The site on this bacterial DUF3224 domain-containing protein poses a problem of mixed chemistry. It is built mostly of strands, where nonpolar side chains lie among charges and amides, so a binder must cover the greasy patches while giving nearby polar groups partners to replace water. The binder here is a nanobody (VHH). All structures and effects on binding come from a predictive model, not from experiments.

Target sequence: MQRIIGEFTVELTPQQDEKAMGRMLLSKAYSGDLSGNSFGQMLSVRTDEPGSAGYVAMETVTGSLAGKNGTFSLQHSGIMSRGEQQLTIVVVPDSATGELTGLYGNMQIQNVDGKHFYDFEYAFAK

Starting nanobody: EVQLVESGGGVVQPGGSLRLSCAASGFTFSSNNMYWYRQAAGIERELIASITNDGSTAYVKSVKGRFTISRDNSENTMYLQMNSLRAEDTGLYYCATPKYSGSPFSKELHWGQGTLVTVSS

Predicted complex (target, then binder):
């Protein structure tokens, strides 16, 4: 597995839905050894219990990873249970195209002073 | 209580070297990933290097090849060897490690207080 770190910016655009959950359009710009743009959607539920919430998201990245061009998709699953967090972000299996074919991996993200950072661990299957 | 204490900052000429240390306590150091961030005046903190609990490293492009992150799990200490320093490297250098709690959207960090590095002629 290889690891890269870098930054991204994100815009979340709320959608007006009659459903009983939050839905947002997701747009990101990645910079660093992963560079490019992604588009996707986020669904979230907040609860009356402070510190308990959940979200899922899907995004498709178009760009470059360590000099290789293509696309791939990421799946987010985030849960906070009374202040305890679990967040996973993984490459959707077989979602990658172009030079990124066979890509798999996982991402960690941090929010620091409104800036967002990624730590992406990845490899290529045969 | 988690504590992270940076040391080793100072004033150095361009092209010089410094070695920063981060002494850690209050958690199982050998099980946690560690990060170096830096903050120049008037700018938000930026992630510059990371090291996993088992020693895998990653760097941003601006420091790759000049900085080396390392850790000694027996001493609960992380290091940043900074070579070929440039004026742009001036700033406060912070060590950080992930918190378990916080937002469901991203991991939050425990922070040290920072150590100042000044690169000037």
């Amino acid at each position: 597995m290889q690891r890269i770190i870098g930054e991204f910016t994100v815009e979340l655009t709320p959608q007006q839905d009659e459903k009983a959950m939050g839905r947002m359009l997701l747009s990101k710009a990645y910079s660093g050894d992963l560079s490019g743009n992604s588009f996707g959607q986020m669904l979230s539920v907040r609860t009356d219990e402070p510190g308990s919430a959940g979200y899922v998201a899907m995004e498709t990245v178009t760009g470059s990873l360590a000099g290789k061009n293509g696309t791939f998709s990421l799946q987010h699953s985030g849960i906070m249970s009374r202040g305890e967090q679990q967040l996973t972000i993984v490459v959707v299996p077989d979602s990658a195209t172009g030079e990124l074919t066979g890509l798999y991996g996982n991402m960690q993200i941090q929010n620091v002073d409104g800036k967002h950072f990624y730590d992406f661990e990845y490899a290529f299957a045969k | 209580e988690v504590q992270l204490v940076e040391s080793g900052g100072g004033v150095v000429q361009p092209g010089g070297s410094l070695r920063l240390s981060c002494a850690a306590s209050g958690f199982t150091f050998s099980s946690n990933n560690m990060y170096w961030y830096r903050q120049a005046a008037g700018i938000e903190r930026e992630l510059i290097a990371s090291i996993t609990n088992d020693g895998s490293t990653a760097y941003v492009k601006s420091v790759k090849g000049r900085f080396t992150i390392s850790r000694d799990n027996s001493e609960n200490t992380m290091y940043l060897q900074m070579n070929s320093l440039r004026a742009e490297d001036t700033g406060l250098y912070y060590c950080a490690t992930p918190k378990y709690s916080g937002s469901p959207f991203s991991k939050e960090l425990h922070w040290g207080q920072g150590t100042l590095v000044t690169v000037s002629s």

Numbering is sequential along each chain and follows no antibody scheme. Every edit is to the nanobody, and the starting design is the first lead.

## Round 1: positions 35 and 52

Tyr35Asn + Thr52Gln changes a CDR1 tyrosine that hydrogen-bonds to target Gln110 and a CDR2 threonine resting against target Arg3. The variant is far inferior by the score and is dropped. The model cannot place it reliably, so there are no new contacts to show which edit is responsible.

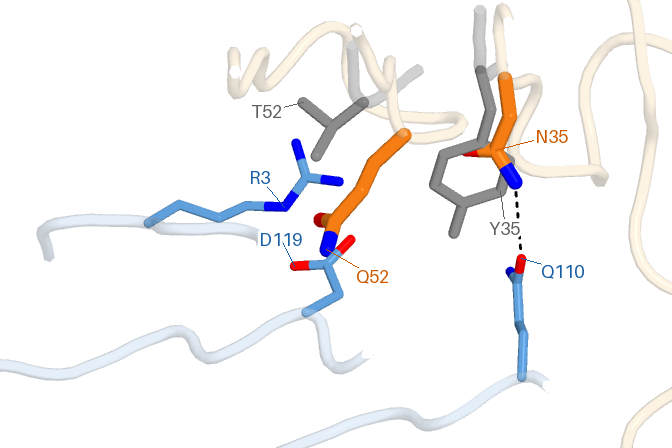
Tyr35Asn + Thr52Gln near target Arg3, Gln110 and Asp119, with old side chains gray, new ones orange and target residues blue. Each close-up shows one of several predicted models, with close polar atoms joined by dashes; only those that persist from model to model count as bonds in the text.

## Round 2: position 50

Ser50Asn replaces a CDR2 serine that hydrogen-bonds to both target Arg3 and Asp119. The predicted effect is strongly negative, and the serine stays. No dependable binding pose emerges, perhaps because the larger amide cannot fit where a small hydroxyl links the two charged residues.

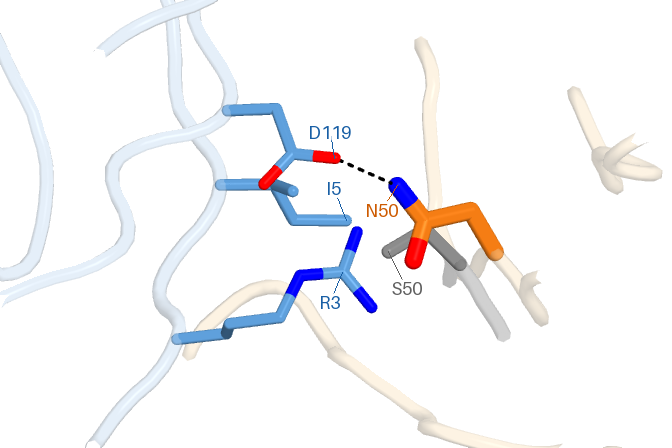
Ser50Asn beside target Arg3, Ile5 and Asp119.

## Round 3: positions 52 and 104

Thr52Tyr + Pro104Met alters the threonine against target Arg3 and a CDR3 proline lying on target Ala53 and Met80. By the model, this variant is much less likely to bind, and it is set aside. Its placement is uncertain. Added bulk or a looser CDR3 could be the cause, but the edits cannot be separated.

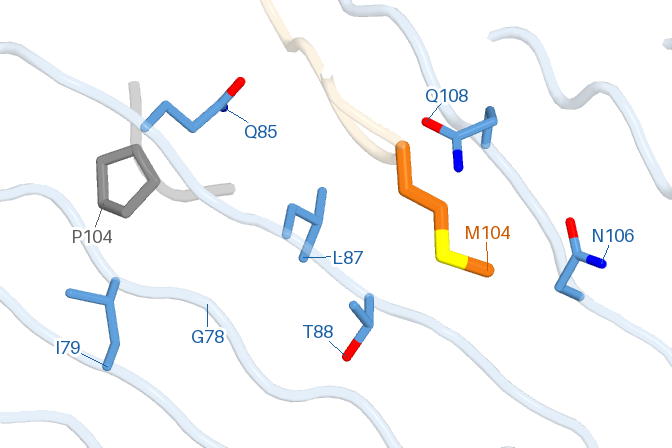
Pro104Met, with the variant laid onto the earlier pose, near target Gly78, Ile79, Gln85 and Leu87.

## Round 4: positions 33 and 100

In Asn33Arg + Tyr100Asn, the old CDR1 asparagine has no consistent partner, while the CDR3 tyrosine leans on target Glu84 and pairs backbone to backbone with target Gln85. The variant is superior by the score and becomes the current lead.

Binder Arg33 forms a salt bridge with target Asp119, despite the positive target Arg3 nearby. Binder Asn100 gives up the ring's packing but keeps the backbone bond. The salt bridge is a plausible source of the gain, although neither edit is tested alone.

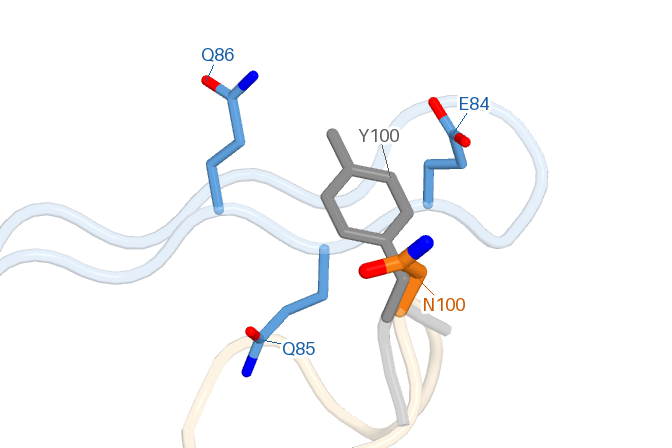
Tyr100Asn beside target Glu84, Gln85 and Gln86.

## Round 5: positions 33 and 100 again

Arg33Asp + Asn100Tyr reverses the charge facing target Asp119 and restores tyrosine at the backbone link to target Gln85. The predicted effect is large and negative, so the current lead stands.

Binder Asp33 finds no lasting contact, while the backbone link holds and binder Tyr37 gains a hydrogen bond to target Gln110. Only Asp33 distinguishes this variant from the start, which suggests that an acid is unwelcome near target Asp119.

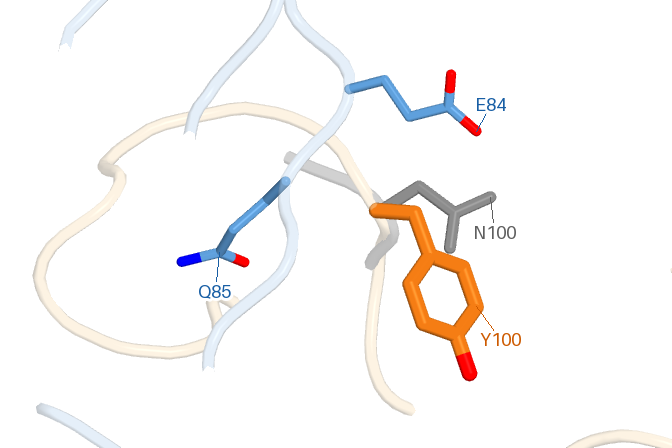
Asn100Tyr beside target Glu84 and Gln85.

## Round 6: positions 58 and 98

Ala58Met + Pro98Ser edits a CDR2 alanine nestled against target Arg3, Ile4 and Ile5, and a CDR3 proline with no regular target contact. The pair is far inferior by the score and is discarded. The model settles on no trustworthy complex. Methionine may crowd the target strand, or the proline may be needed to shape CDR3.

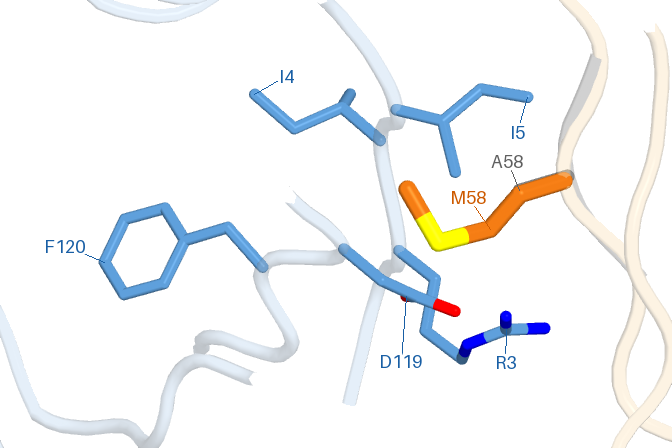
Ala58Met, with the variant laid onto the earlier pose, near target Arg3, Ile4 and Ile5.

## Round 7: positions 33 and 105

Arg33Tyr + Phe105Asn replaces the arginine paired with target Asp119 and a CDR3 ring lying on target Met42 and Tyr55. The result is less likely to bind, by the model, and is not kept.

Binder Tyr33 has no stable partner, and binder Asn105 only grazes target Gln85. Binder Asn100 and Ser103 also lose their backbone bonds to that glutamine, and binder Pro104 leaves target Met80. Both the missing salt bridge and the disturbed loop may contribute.

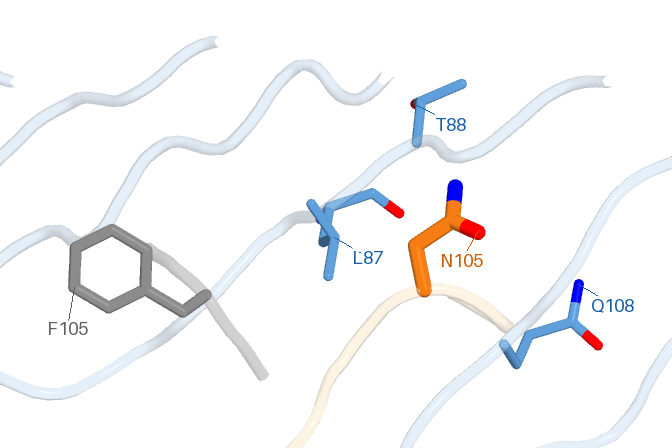
Phe105Asn, with the old binder laid onto the new pose, near target Leu87, Thr88 and Gln108.

## Round 8: position 107

Lys107Gln changes a CDR3 lysine that rests against target Gln85. The predicted effect is positive, making this the current lead. The new glutamine hydrogen-bonds to target Gln108 and pairs its backbone with that of target Ile109. A neutral amide, able to donate and accept hydrogen bonds, seems to help the loop settle along this strand.

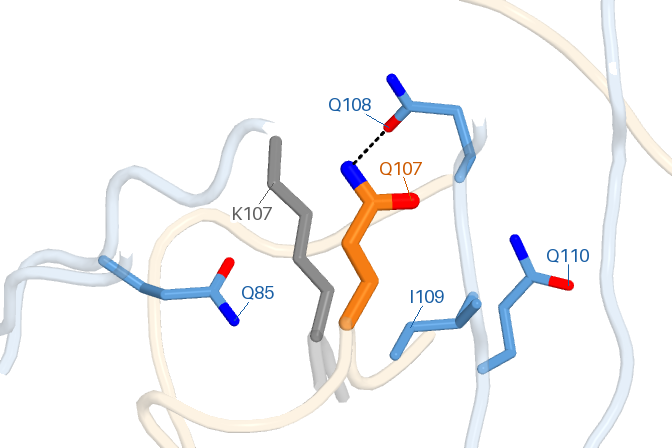
Lys107Gln among target Gln85, Gln108, Ile109 and Gln110.

## Round 9: position 103

Ser103Glu replaces a CDR3 serine that makes a backbone hydrogen bond with target Gln85. By the score it is inferior, and the serine is retained.

The glutamate merely brushes target Met80 and Gln85. Binder Ser106 loses its packing against target Ile109 and Gln110, and binder Gln107 its bond to target Gln108, though binder Arg33 and Phe105 gain some packing. A longer, charged side chain probably displaces the loop.

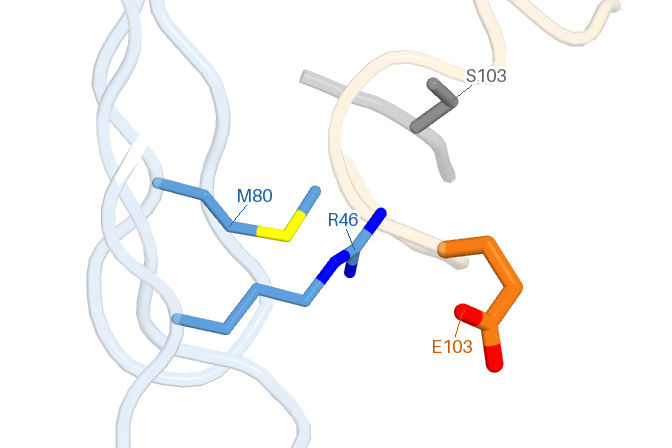
Ser103Glu near target Arg46 and Met80.

## Round 10: position 59

Tyr59Phe removes the hydroxyl from a CDR2 residue in glancing contact with target Ile5. The predicted effect is about neutral, and the current lead is unchanged. Phenylalanine makes the same faint contact, so the hydroxyl appears to matter little.

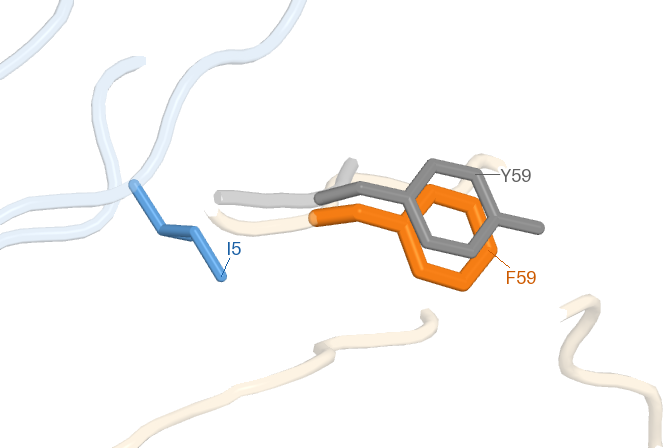
Tyr59Phe beside target Ile5.

## Round 11: positions 57 and 105

Thr57Ala + Phe105Leu trims a CDR2 threonine that skims target Arg3 and replaces the ring on target Met42 and Tyr55. The variant is roughly level by the score and is not adopted. Alanine stays peripheral, and leucine covers the same two target residues, suggesting that this patch does not require an aromatic partner.

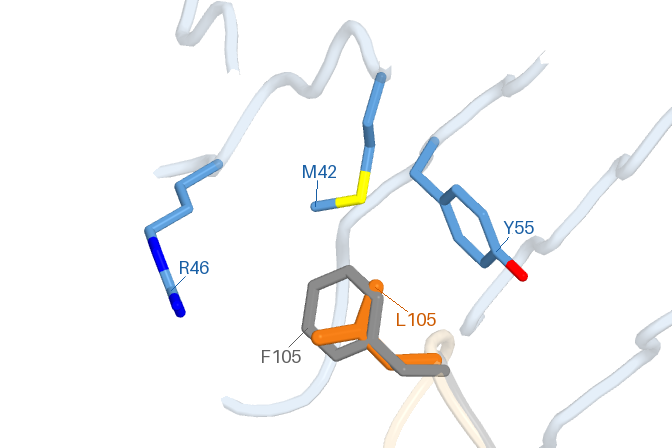
Phe105Leu near target Met42, Arg46 and Tyr55.

## Round 12: positions 105 and 106

Phe105Thr + Ser106Gly changes that same ring and the adjacent serine, which has a backbone bond with target Gln85 and lies against target Ile109 and Gln110. By the model, this design is much more likely to bind, and it becomes the current lead.

The loop finds new partners. Binder Thr105 sits against target Val10 and His116, hydrogen-bonds to target Asn111 and makes a backbone bond with the histidine. Binder Gly106 and Ser103 also bond to target Asn111, and binder Pro104 trades target Met80 for Met42. Binder Gln107 loses its bond to target Gln108. Glycine may permit a turn that lets threonine use both its methyl and its hydroxyl, but the credit belongs to the pair.

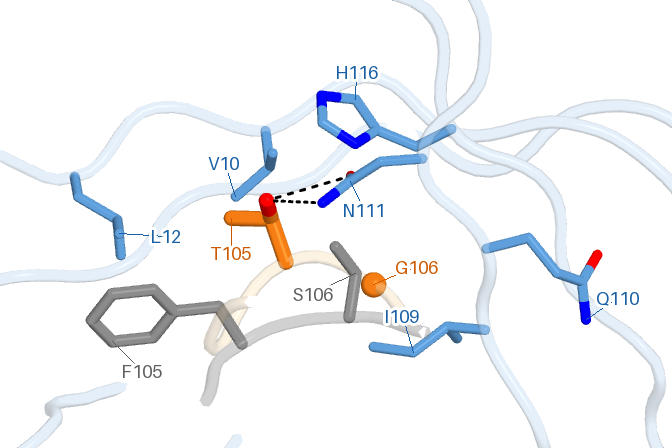
Phe105Thr + Ser106Gly, with the old binder laid onto the new pose, near target Val10, Ile109, Asn111 and His116.

## Round 13: position 103 again

Ser103Trp replaces the serine now bonded to target Gln85 and Asn111. The predicted effect is strongly negative, and the edit is dropped. Tryptophan spreads over target Ala53, Gly54, Tyr55, Gly78 and Met80, but the serine's bonds vanish, as does the one between binder Gly106 and target Asn111. The added packing apparently cannot replace this polar network.

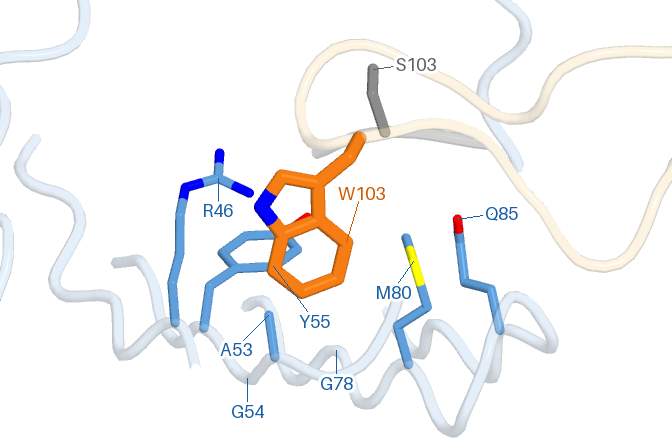
Ser103Trp among target Ala53, Gly54, Tyr55, Gly78, Met80 and Gln85.

## Round 14: positions 51 and 57

Ile51Leu + Thr57Val changes two CDR2 residues that scarcely reach target Arg3. The variant is about as likely to bind, by the model, and the current lead stays. Both replacements remain at the fringe, which probably explains the tolerance. Binder Arg33 gains packing against target Gln108 without evident benefit.

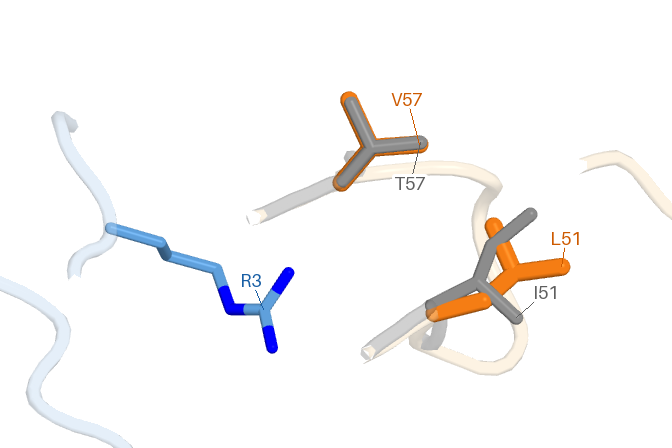
Ile51Leu + Thr57Val near target Arg3.

## Round 15: position 35

Tyr35Gln replaces the ring that both touches and hydrogen-bonds to target Gln110. The score is essentially unchanged, so tyrosine is kept.

Glutamine preserves the hydrogen bond. Binder Gln107 gains a bond to target Gln110 as binder Tyr37 loses one, and binder Ser103 releases target Asn111. Gains and losses may offset each other. The shorter asparagine of round 1 may lack the reach, though it came with another edit.

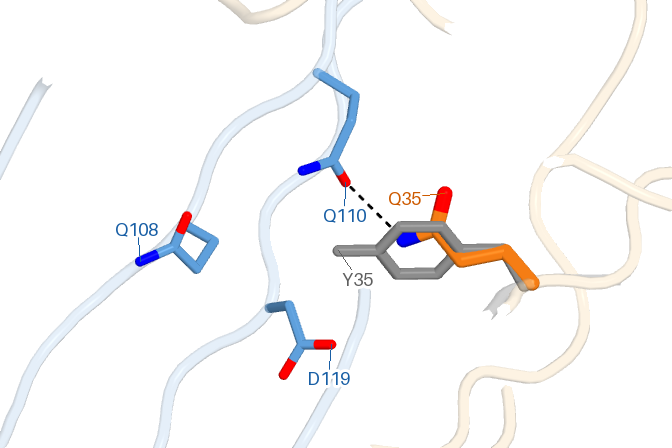
Tyr35Gln near target Gln108, Gln110 and Asp119.

## Round 16: positions 50 and 102

Ser50Phe + Gly102Ala enlarges the serine linking target Arg3 and Asp119, and a CDR3 glycine in light contact with target Met80 and Gln85. The variant is far inferior by the score and is not carried forward.

Binder Phe50 presses on target Ile5 and Asp119 without the serine's hydrogen bonds, while binder Ala102 meets target Gly78 and Met80. Target Arg3 loses its packing with binder Thr52 and its backbone bond with binder Ser56. Together with round 2, this points to bulk at position 50, although the alanine may share the blame.

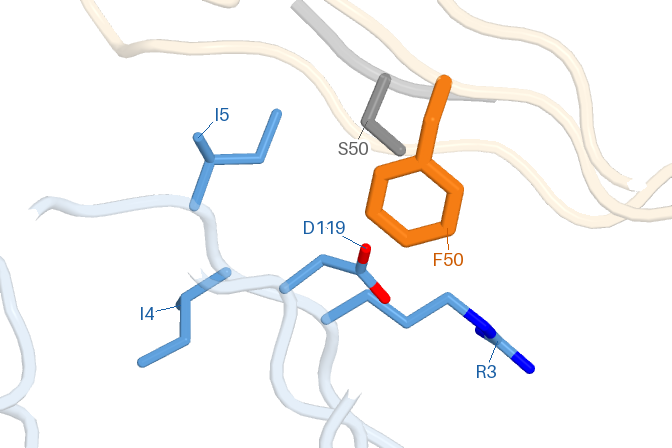
Ser50Phe beside target Arg3, Ile4, Ile5 and Asp119.

## The resulting design

The best design is that of round 12, carrying Asn33Arg + Tyr100Asn + Phe105Thr + Ser106Gly + Lys107Gln. It is far superior to the start by the score, and its interface is modelled with confidence.

Final nanobody: EVQLVESGGGVVQPGGSLRLSCAASGFTFSSNRMYWYRQAAGIERELIASITNDGSTAYVKSVKGRFTISRDNSENTMYLQMNSLRAEDTGLYYCATPKNSGSPTGQELHWGQGTLVTVSS

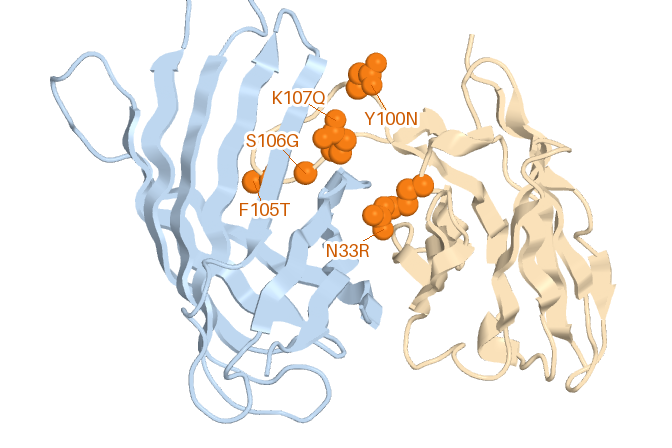
The whole final complex, with the target pale blue, the binder pale orange and side chains that differ from the start as orange spheres.

## What this target wants

The predictions favor a CDR3 that hydrogen-bonds to target Gln85, Ile109 and Asn111, often through backbone atoms. On the binder, that means a small hydroxyl at 103, threonine and glycine together at 105 and 106, and a neutral amide at 107. Near target Arg3 and Asp119, they favor binder Ser50 and a positive side chain at 33, the latter introduced together with Asn100.

Binder position 35 accepts tyrosine or glutamine, both of which reach target Gln110, while 51, 57 and 59 tolerate modest changes. Binder framework residues Tyr37, Leu47, Val60 and Trp111 cover nonpolar target Ile5, Val112 and Phe117, though no edit tests them.

The predictions argue against larger side chains at binder positions 50 and 103, an acid at 33 and, less certainly, bulk at 52 or 58. Extra packing is a poor trade in these models when it costs the hydrogen bonds that small residues make.